The target was a DUF1273 domain-containing protein from Oscillospiraceae.

Target sequence: MYKFFLDITIKTGYNMLTTISKGREIMKCGFIGHRDSVGIEREIYVCISELMKKGVNEFYSGGMGNFDKMCERTVKKLNGKIIFVPYNTKQVKLIDKLWYDDIVYPFSNKEYSKYDIPNRNKWLVDNSDVLICHVYKNGGAKNTLIYAEKKNKKIFYI

Starting minibinder sequence: SEEEKERLKKEAFEAAVKKNAELIKEMQRKFREGDSEAAYKEWKRAKDKLLEETYKKLAEIEKLN

Backbone model:
């Protein structure tokens, strides 16, 4: 028992004995990682499968890079739901809408801004109950992770 | 006794959880202050060492009479 929980806790940075609950609302998990992330599929699988056992079945993805795609493939393999969170209408036009189970729009205006991606990332963090991150260098993913930490979000570090 | 072994295993697990939380906090601090790649690599090494040391401790507890 403790060996299994220890392995999960250390590898994901999250104590699997901690209760994750949001009452009757469906809990959401978001993804934070680099566009060039590779080789982390096993850790992703462990995190997502354990979260789904605790009732987390809906996952937010920004759809921008390889970390997001590895997570999306894993969620679909495990019969979870992936929800696309675009940063503007230009991104919406470029994605395969059939891949995602839903789309949630974090913006209300038609004007494009240099803040579109940062604003989407903040929305994703704000609306996620837990997050999985693979962040190992500077860039947008690091900025998003720092924001999530500042907001005291529950984060799995892999 | 088996009760004593279970108590010791629980203590070792809880100590590892606390140490892991400290490693994450240290990585977060270094990540904000400096070289993110170095901080990540240090954290991965320390995490692996913590896991190994804790497994060894649990095995030693299991062997107690």
């Amino acid at each position: 028992m403790y060996k299994f929980f220890l392995d999960i806790t250390i590898k994901t940075g999250y104590n699997m004995l901690t209760t994750i609950s949001k009452g009757r609302e469906i809990m959401k998990c978001g993804f934070i990682g680099h566009r060039d992330s590779v080789g982390i599929e096993r850790e992703i699988y462990v995190c997502i499968s354990e979260l789904m056992k605790k009732g987390v079945n809906e996952f937010y993805s920004g759809g921008m890079g390889n970390f997001d795609k590895m997570c999306e493939r894993t969620v679909k393999k495990l019969n979870g739901k992936i929800i696309f969170v675009p940063y503007n209408t230009k991104q919406v036009k470029l994605i395969d809408k059939l891949w995602y189970d839903d789309i949630v729009y974090p913006f209300s205006n038609k004007e494009y801004s240099k803040y579109d991606i940062p604003n989407r990332n903040k929305w994703l963090v704000d609306n996620s109950d837990v997050l999985i991150c693979h962040v190992y260098k500077n860039g947008g993913a690091k900025n998003t992770l720092i924001y999530a930490e500042k907001k005291n979000k529950k984060i799995f570090y892999i | 006794s088996e009760e004593e072994k279970e108590r010791l295993k629980k203590e070792a697990f809880e100590a590892a959880v606390k140490k892991n939380a400290e490693l994450i906090k240290e990585m977060q601090r270094k990540f904000r202050e400096g070289d993110s790649e170095a901080a990540y690599k240090e954290w991965k090494r320390a995490k692996d060492k913590l896991l190994e040391e804790t497994y060894k401790k649990l095995a030693e507890i299991e062997k107690l009479n």

All structures and binding outcomes described here were computed, not measured.

The first round tried F31A in the binder's first helix, and predicted binding dropped sharply. F31 had rested against target V135, Y136 and K142, with its backbone hydrogen-bonded to K142. With alanine there, the binder could not be placed reliably on the target, which suggested that a methyl group was too small for this site. The starting design remained the baseline.

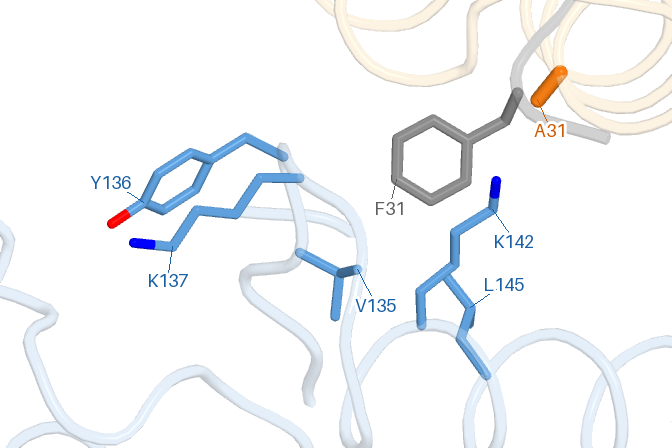
F31A beside target V135, Y136 and K142, with the old side chain in gray, the new one in orange and target residues in blue. Here and below, any dashes link polar atoms that lie close in one sampled model; the text counts only contacts that most of the models share.

The F13Y variant, also altered in the first helix, was predicted to bind about as tightly as the baseline. Tyrosine kept the ring's contacts with target Y2, F5, L6 and L17 and added hydrogen bonds to target T9 and N15. However, binder N20 lost its hydrogen bond to the target T9 backbone, and binder L50 left target I10. The gains and losses may have cancelled, and the substitution was not kept.

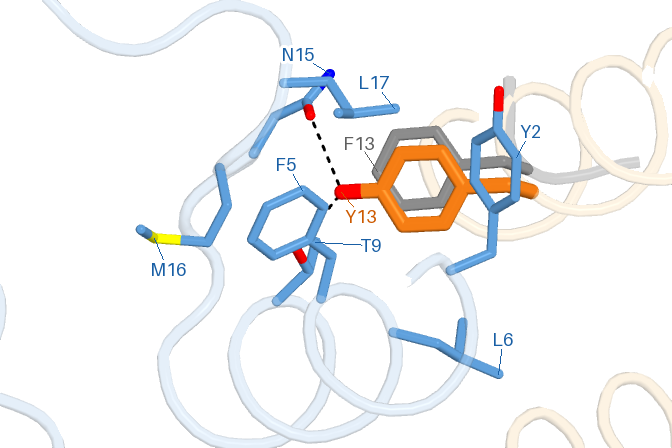
F13Y among target Y2, F5, L6, T9, N15 and L17.

F31M gave a better predicted binder and became the new baseline. Methionine preserved the backbone hydrogen bond to target K142 but lacked the ring's packing against target V135, Y136 and K142. Binder Q28 settled against target Y157, while binder N20 and L50 lost the same contacts as in the previous round. These changes did not readily explain the gain. Possibly the site needed more bulk than alanine offered but accommodated a flexible chain more easily than a rigid ring.

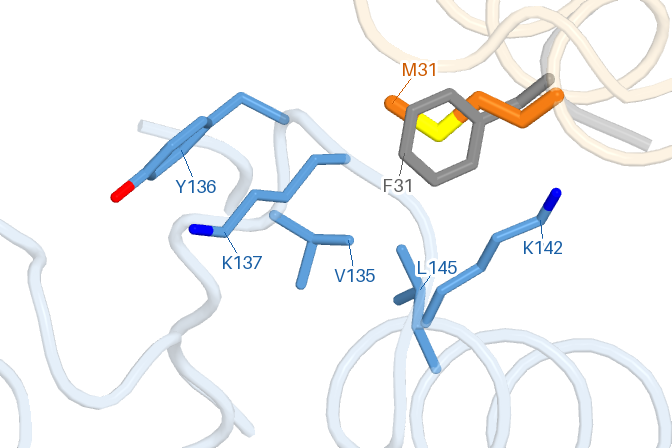
F31M beside target V135, Y136, K142 and L145.

With A16R and E37D together, predicted affinity was severely compromised, and both were discarded. A16, in the first helix, had only grazed target L6 and I10. E37, in the second, had lain against target K137 and shared a backbone-to-backbone hydrogen bond with target Y136. The variant had no dependable bound arrangement. Arginine may have crowded its surroundings, or aspartate, a poorer helix former than glutamate, may have unsettled the second helix, but their effects could not be separated.

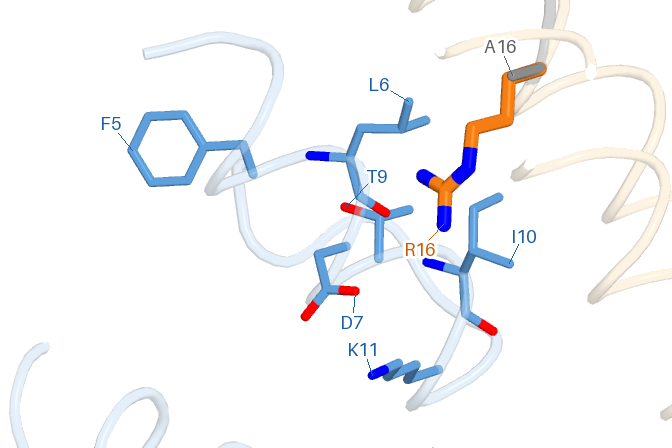
A16R near target L6, T9 and I10, with the variant laid onto the earlier design's pose.

The next round tried L58F in the second helix, and modelled binding held roughly steady. Leucine had just brushed target L6, whereas the larger ring reached target Y2, K3 and L6. Binder K47 also gained contact with target K11, and binder K9 lost target Y2. Covering more of the target's N-terminal segment brought no evident benefit, so L58 stayed.

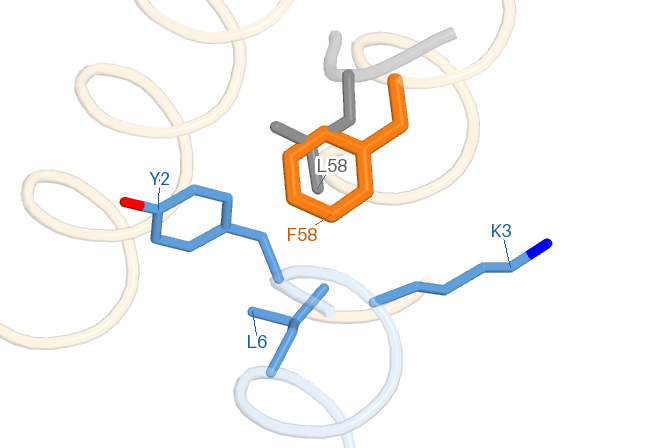
L58F beside target Y2, K3 and L6.

The complex carrying K10R and A16G, both in the first helix, was predicted to be about as tight as the baseline. K10 had leaned on target Y2 and A16 had skimmed target L6 and I10, but neither replacement held a lasting contact. The binder shifted, and its F13 lost target Y2, L6 and L17. That so much could change at little cost suggested that this region contributed little. Neither substitution was carried forward.

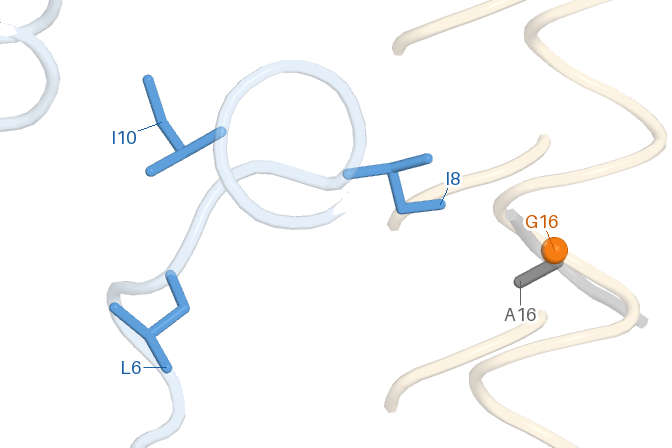
A16G near target L6, I8 and I10.

F13Y with N20H made a better binder by prediction, and both first-helix substitutions entered the baseline. F13 had sat among target Y2, F5, L6 and L17, yet this time Y13 made no persistent contact. N20 had touched target I10, while H20 only brushed target T9. The contacts therefore did not account for the improvement. F13Y alone had been neutral, but in a design that still carried F31, so neither substitution could be given the credit here.

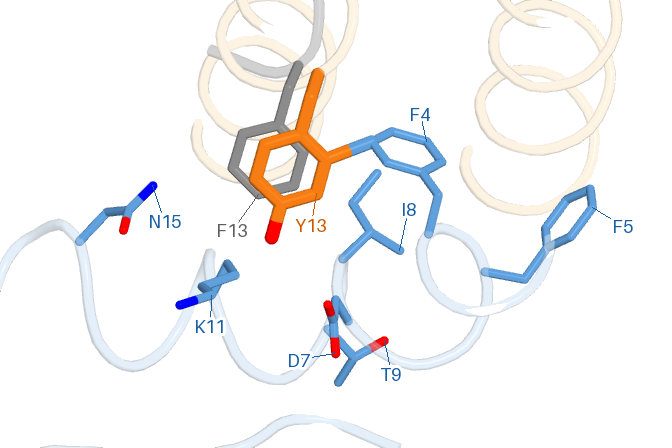
F13Y near target F4, F5, T9 and N15.

Predicted affinity was reduced by S36F, near the start of the second helix. Serine had touched target K137 and hydrogen-bonded to target N138 and K142. Phenylalanine instead lay against target V135, Y136, K142 and L145. The binder also lost the hydrogen bonds from M31 to target K142 and from Y40 to target H134, along with the salt bridge from R32 to target E149. The ring's added packing apparently did not repay the polar interactions it displaced, and S36 was retained.

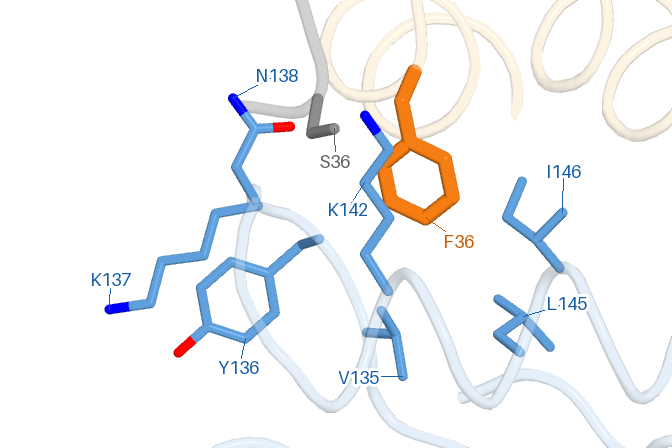
S36F among target V135, Y136, K137, N138, K142 and L145.

When Q28L was tried in the first helix, modelled binding rose, and the substitution joined the baseline. Glutamine had contacted and hydrogen-bonded to target E149 and Y157. Leucine gave up those bonds but stayed against both residues and also reached target L145. Binder M31 gained packing against target K142, and binder S36 drew against target N138 while losing its hydrogen bond to target K142. Interface hydrogen bonds must compete with water, so burying a well-fitted nonpolar side chain was plausibly worth more here.

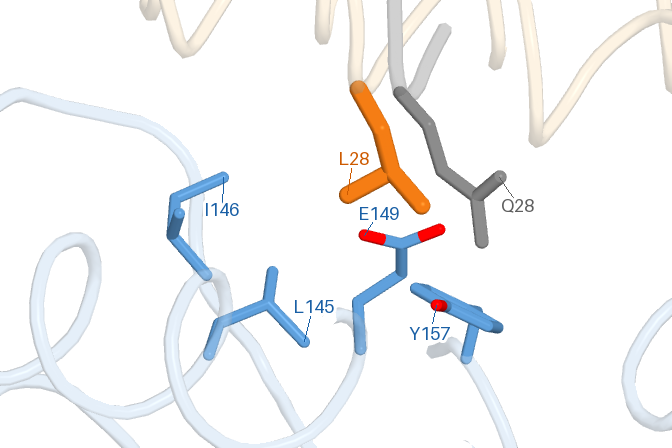
Q28L beside target L145, I146, E149 and Y157.

The R32L variant was predicted to bind less tightly than the baseline and was set aside. Near the end of the first helix, arginine had rested on target I146 and formed a salt bridge with target E149. Leucine kept only the I146 contact. Binder Y13 picked up target F5, but binder S36 and Y40 lost packing against target N138 and I158, respectively. The missing charge pair was the likeliest cause, since the hydrophobic contact at this position survived.

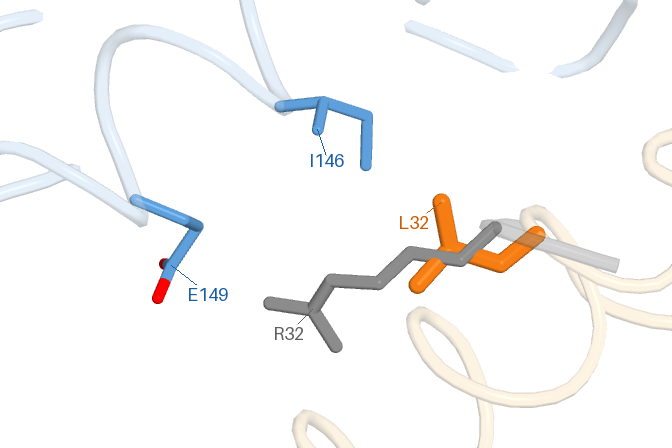
R32L beside target I146 and E149.

R32D produced a far worse predicted binder, so arginine stayed. Aspartate exchanged the contacts with target I146 and E149 for a salt bridge to target K142. Binder H20, L28 and M31 found new contacts, but L28 lost target L145 and E149, and binder M27 lost target Y157. A negative charge near target E149 may have been unfavorable, and the new ion pair seemed to come at the expense of useful packing along the helix.

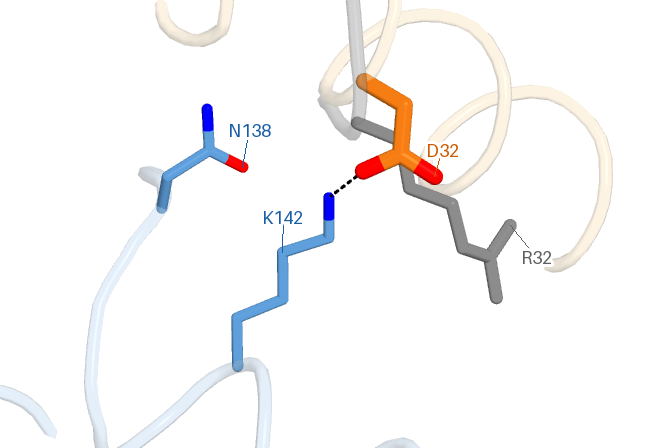
R32D near target N138 and K142, with the old binder laid onto the new pose.

Computed affinity was badly compromised by L28R, which was dropped. Arginine still lay against target E149 and Y157 and added a salt bridge to E149, but it lost leucine's contact with target L145. Binder S36 and E37 regained hydrogen bonds, while binder M31 came away from target V135 and K142, and binder R32 from target I146. Complementary charge apparently could not make up for disturbing this cluster of nonpolar contacts.

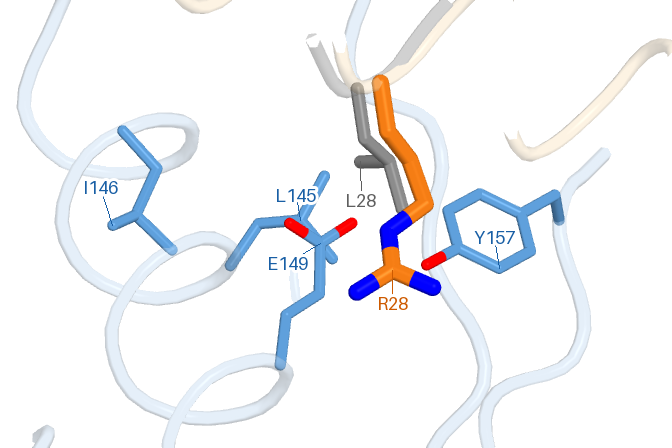
L28R beside target L145, I146, E149 and Y157.

Another round tried L28Y, and predicted binding fell steeply. Tyrosine touched target I146 and E149 but no longer met target L145 or Y157. Although binder S36 recovered its hydrogen bond to target K142, binder R32 lost its salt bridge, and binder M31 and Y40 lost packing against target K142 and I158, respectively. Taken with glutamine and arginine, this suggested that position 28 suited a compact, nonpolar side chain. Leucine remained.

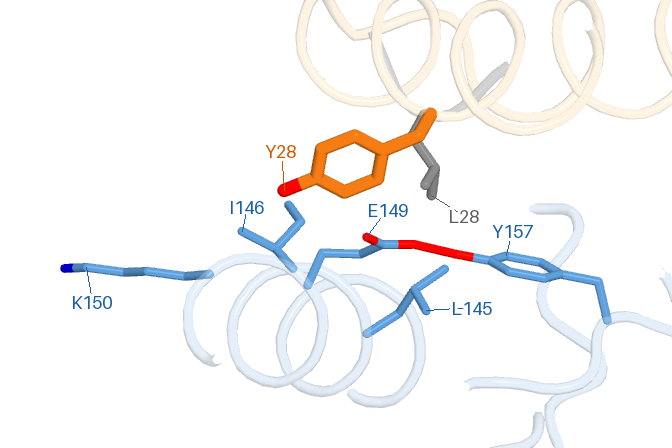
L28Y among target L145, I146, E149, K150 and Y157.

The variant combining Y13F and L51P was expected to bind far less tightly than the baseline and was not kept. Neither Y13 nor L51 had been in steady contact with the target, yet the variant yielded no trustworthy complex. Proline lacks the backbone amide hydrogen that a helix relies on, so disruption of the second helix was a reasonable inference, although L51P was never tested alone.

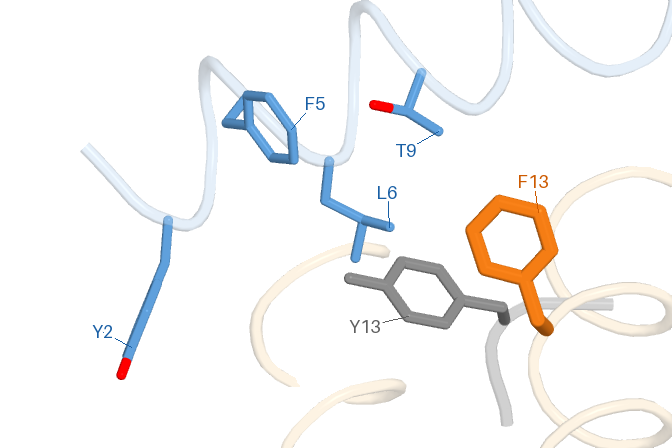
Y13F near target Y2, F5, L6 and T9.

Y13W with Y40L gave a much worse binder by prediction, and the pair was rejected. Y13 had no regular partner on the target. Y40, in the second helix, had nestled against target H134, V135, Y136 and I158 and hydrogen-bonded to H134 and the I158 backbone. No reliable binding geometry emerged for the variant. Leucine could supply neither the flat ring nor the hydroxyl, making it the likelier cause, but the bulky tryptophan could also have contributed.

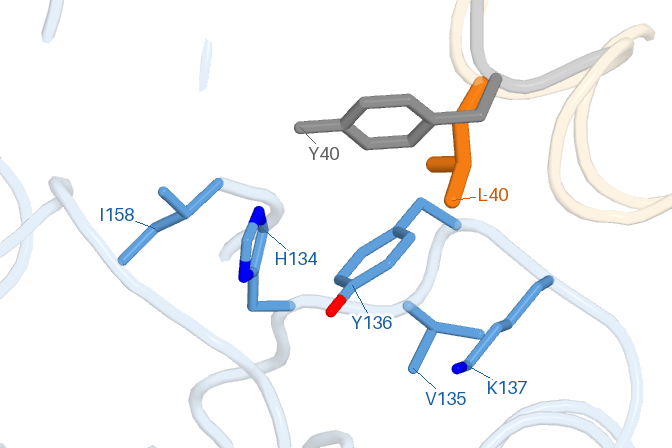
Y40L beside target H134, V135, Y136 and I158, with the variant laid onto the earlier design's pose.

Predicted affinity was essentially unaltered by Y55F in the second helix. Y55 had hydrogen-bonded to target D7 in the starting design, but in the baseline it merely grazed target F4, and phenylalanine made no sustained contact. The hydroxyl seemed to have little work left to do at the interface. The baseline kept Y55.

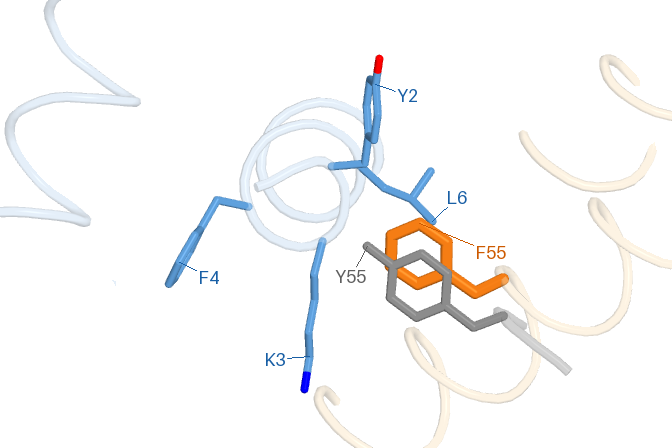
Y55F near target Y2, K3, F4 and L6.

When A16V was tried, computed binding stayed about level. Alanine had no stable target contact in this baseline, while the larger valine reached target I10. As with L58F, an extra hydrophobic contact on the target's N-terminal segment appeared to add little, and the substitution was not adopted.

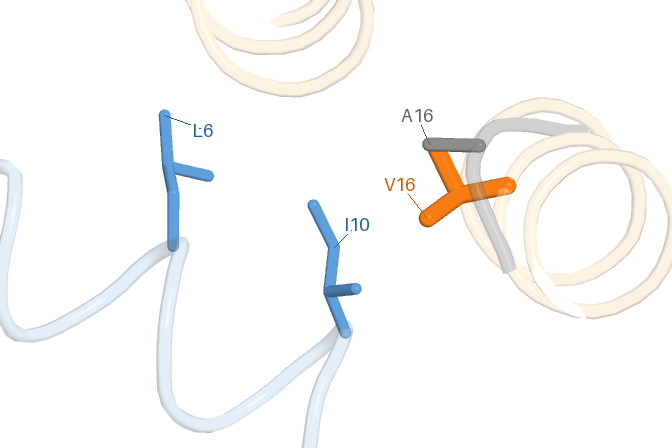
A16V beside target L6 and I10.

The complex with E37F and L51D, both in the second helix, was predicted to be far weaker than the baseline. E37 had rested on target K137, whereas phenylalanine met target Y136. L51 had lacked a consistent partner, but aspartate lay against target L6, D7 and I8 and hydrogen-bonded to the I8 backbone, bringing its negative charge close to that of D7. The binder shifted and its K47 gained a salt bridge to target D7, while its R32 lost target I146 and its G34 and S36 lost contacts with target N138. Charge repulsion, the new ring or both may have displaced it, and neither substitution was kept.

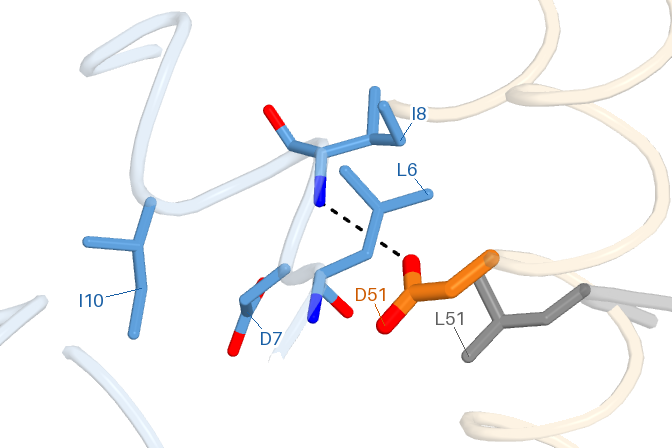
L51D beside target L6, D7, I8 and I10.

The best design overall carried F13Y, N20H, Q28L and F31M. It was predicted to bind far better than the starting design, and its interface was modelled with confidence.

Final minibinder sequence: SEEEKERLKKEAYEAAVKKHAELIKEMLRKMREGDSEAAYKEWKRAKDKLLEETYKKLAEIEKLN

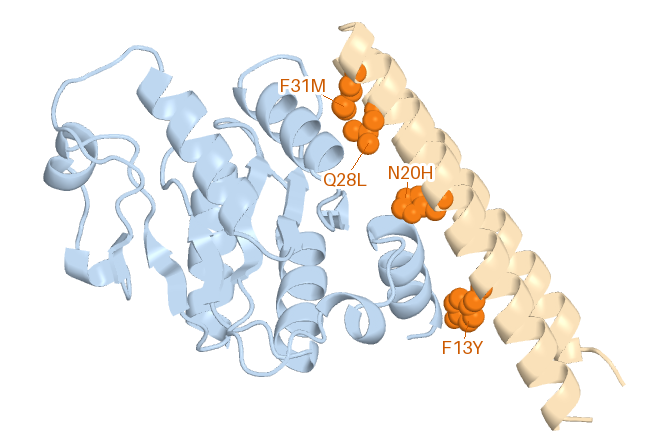
The whole final complex, with the target in pale blue, the binder in pale orange and the side chains that differ from the start as orange spheres.

For this target, the predictions favored an interface carried by binder positions 24 to 43, on either side of the turn between the helices. In the first helix, they preferred a compact nonpolar side chain at 28, where leucine met target L145, E149 and Y157, and a flexible hydrophobic one at 31, where methionine met target V135 and K142. At 32 they favored the long, positively charged arginine, which both covered target I146 and paired with target E149. Binder I24, M27 and W43 gathered around target Y157, and the backbone of binder G34 hydrogen-bonded to target N138, although these positions were never varied.

In the second helix, the predictions favored a small polar residue at 36, able to hydrogen-bond to target N138. They also supported keeping binder E37 against target K137, and the ring and hydroxyl of binder Y40 against target H134 and I158, though that evidence came only from paired substitutions.

The changes to avoid, by prediction, were alanine at 31, arginine or tyrosine at 28, a bulky ring at 36, and removing or especially reversing the charge at 32. Proline and aspartate at 51 were suspect too, though neither was tested alone. Extra contacts with the target's N-terminal segment earned little, and new salt bridges did not improve predicted binding when the packing around binder positions 28 to 36 was disturbed.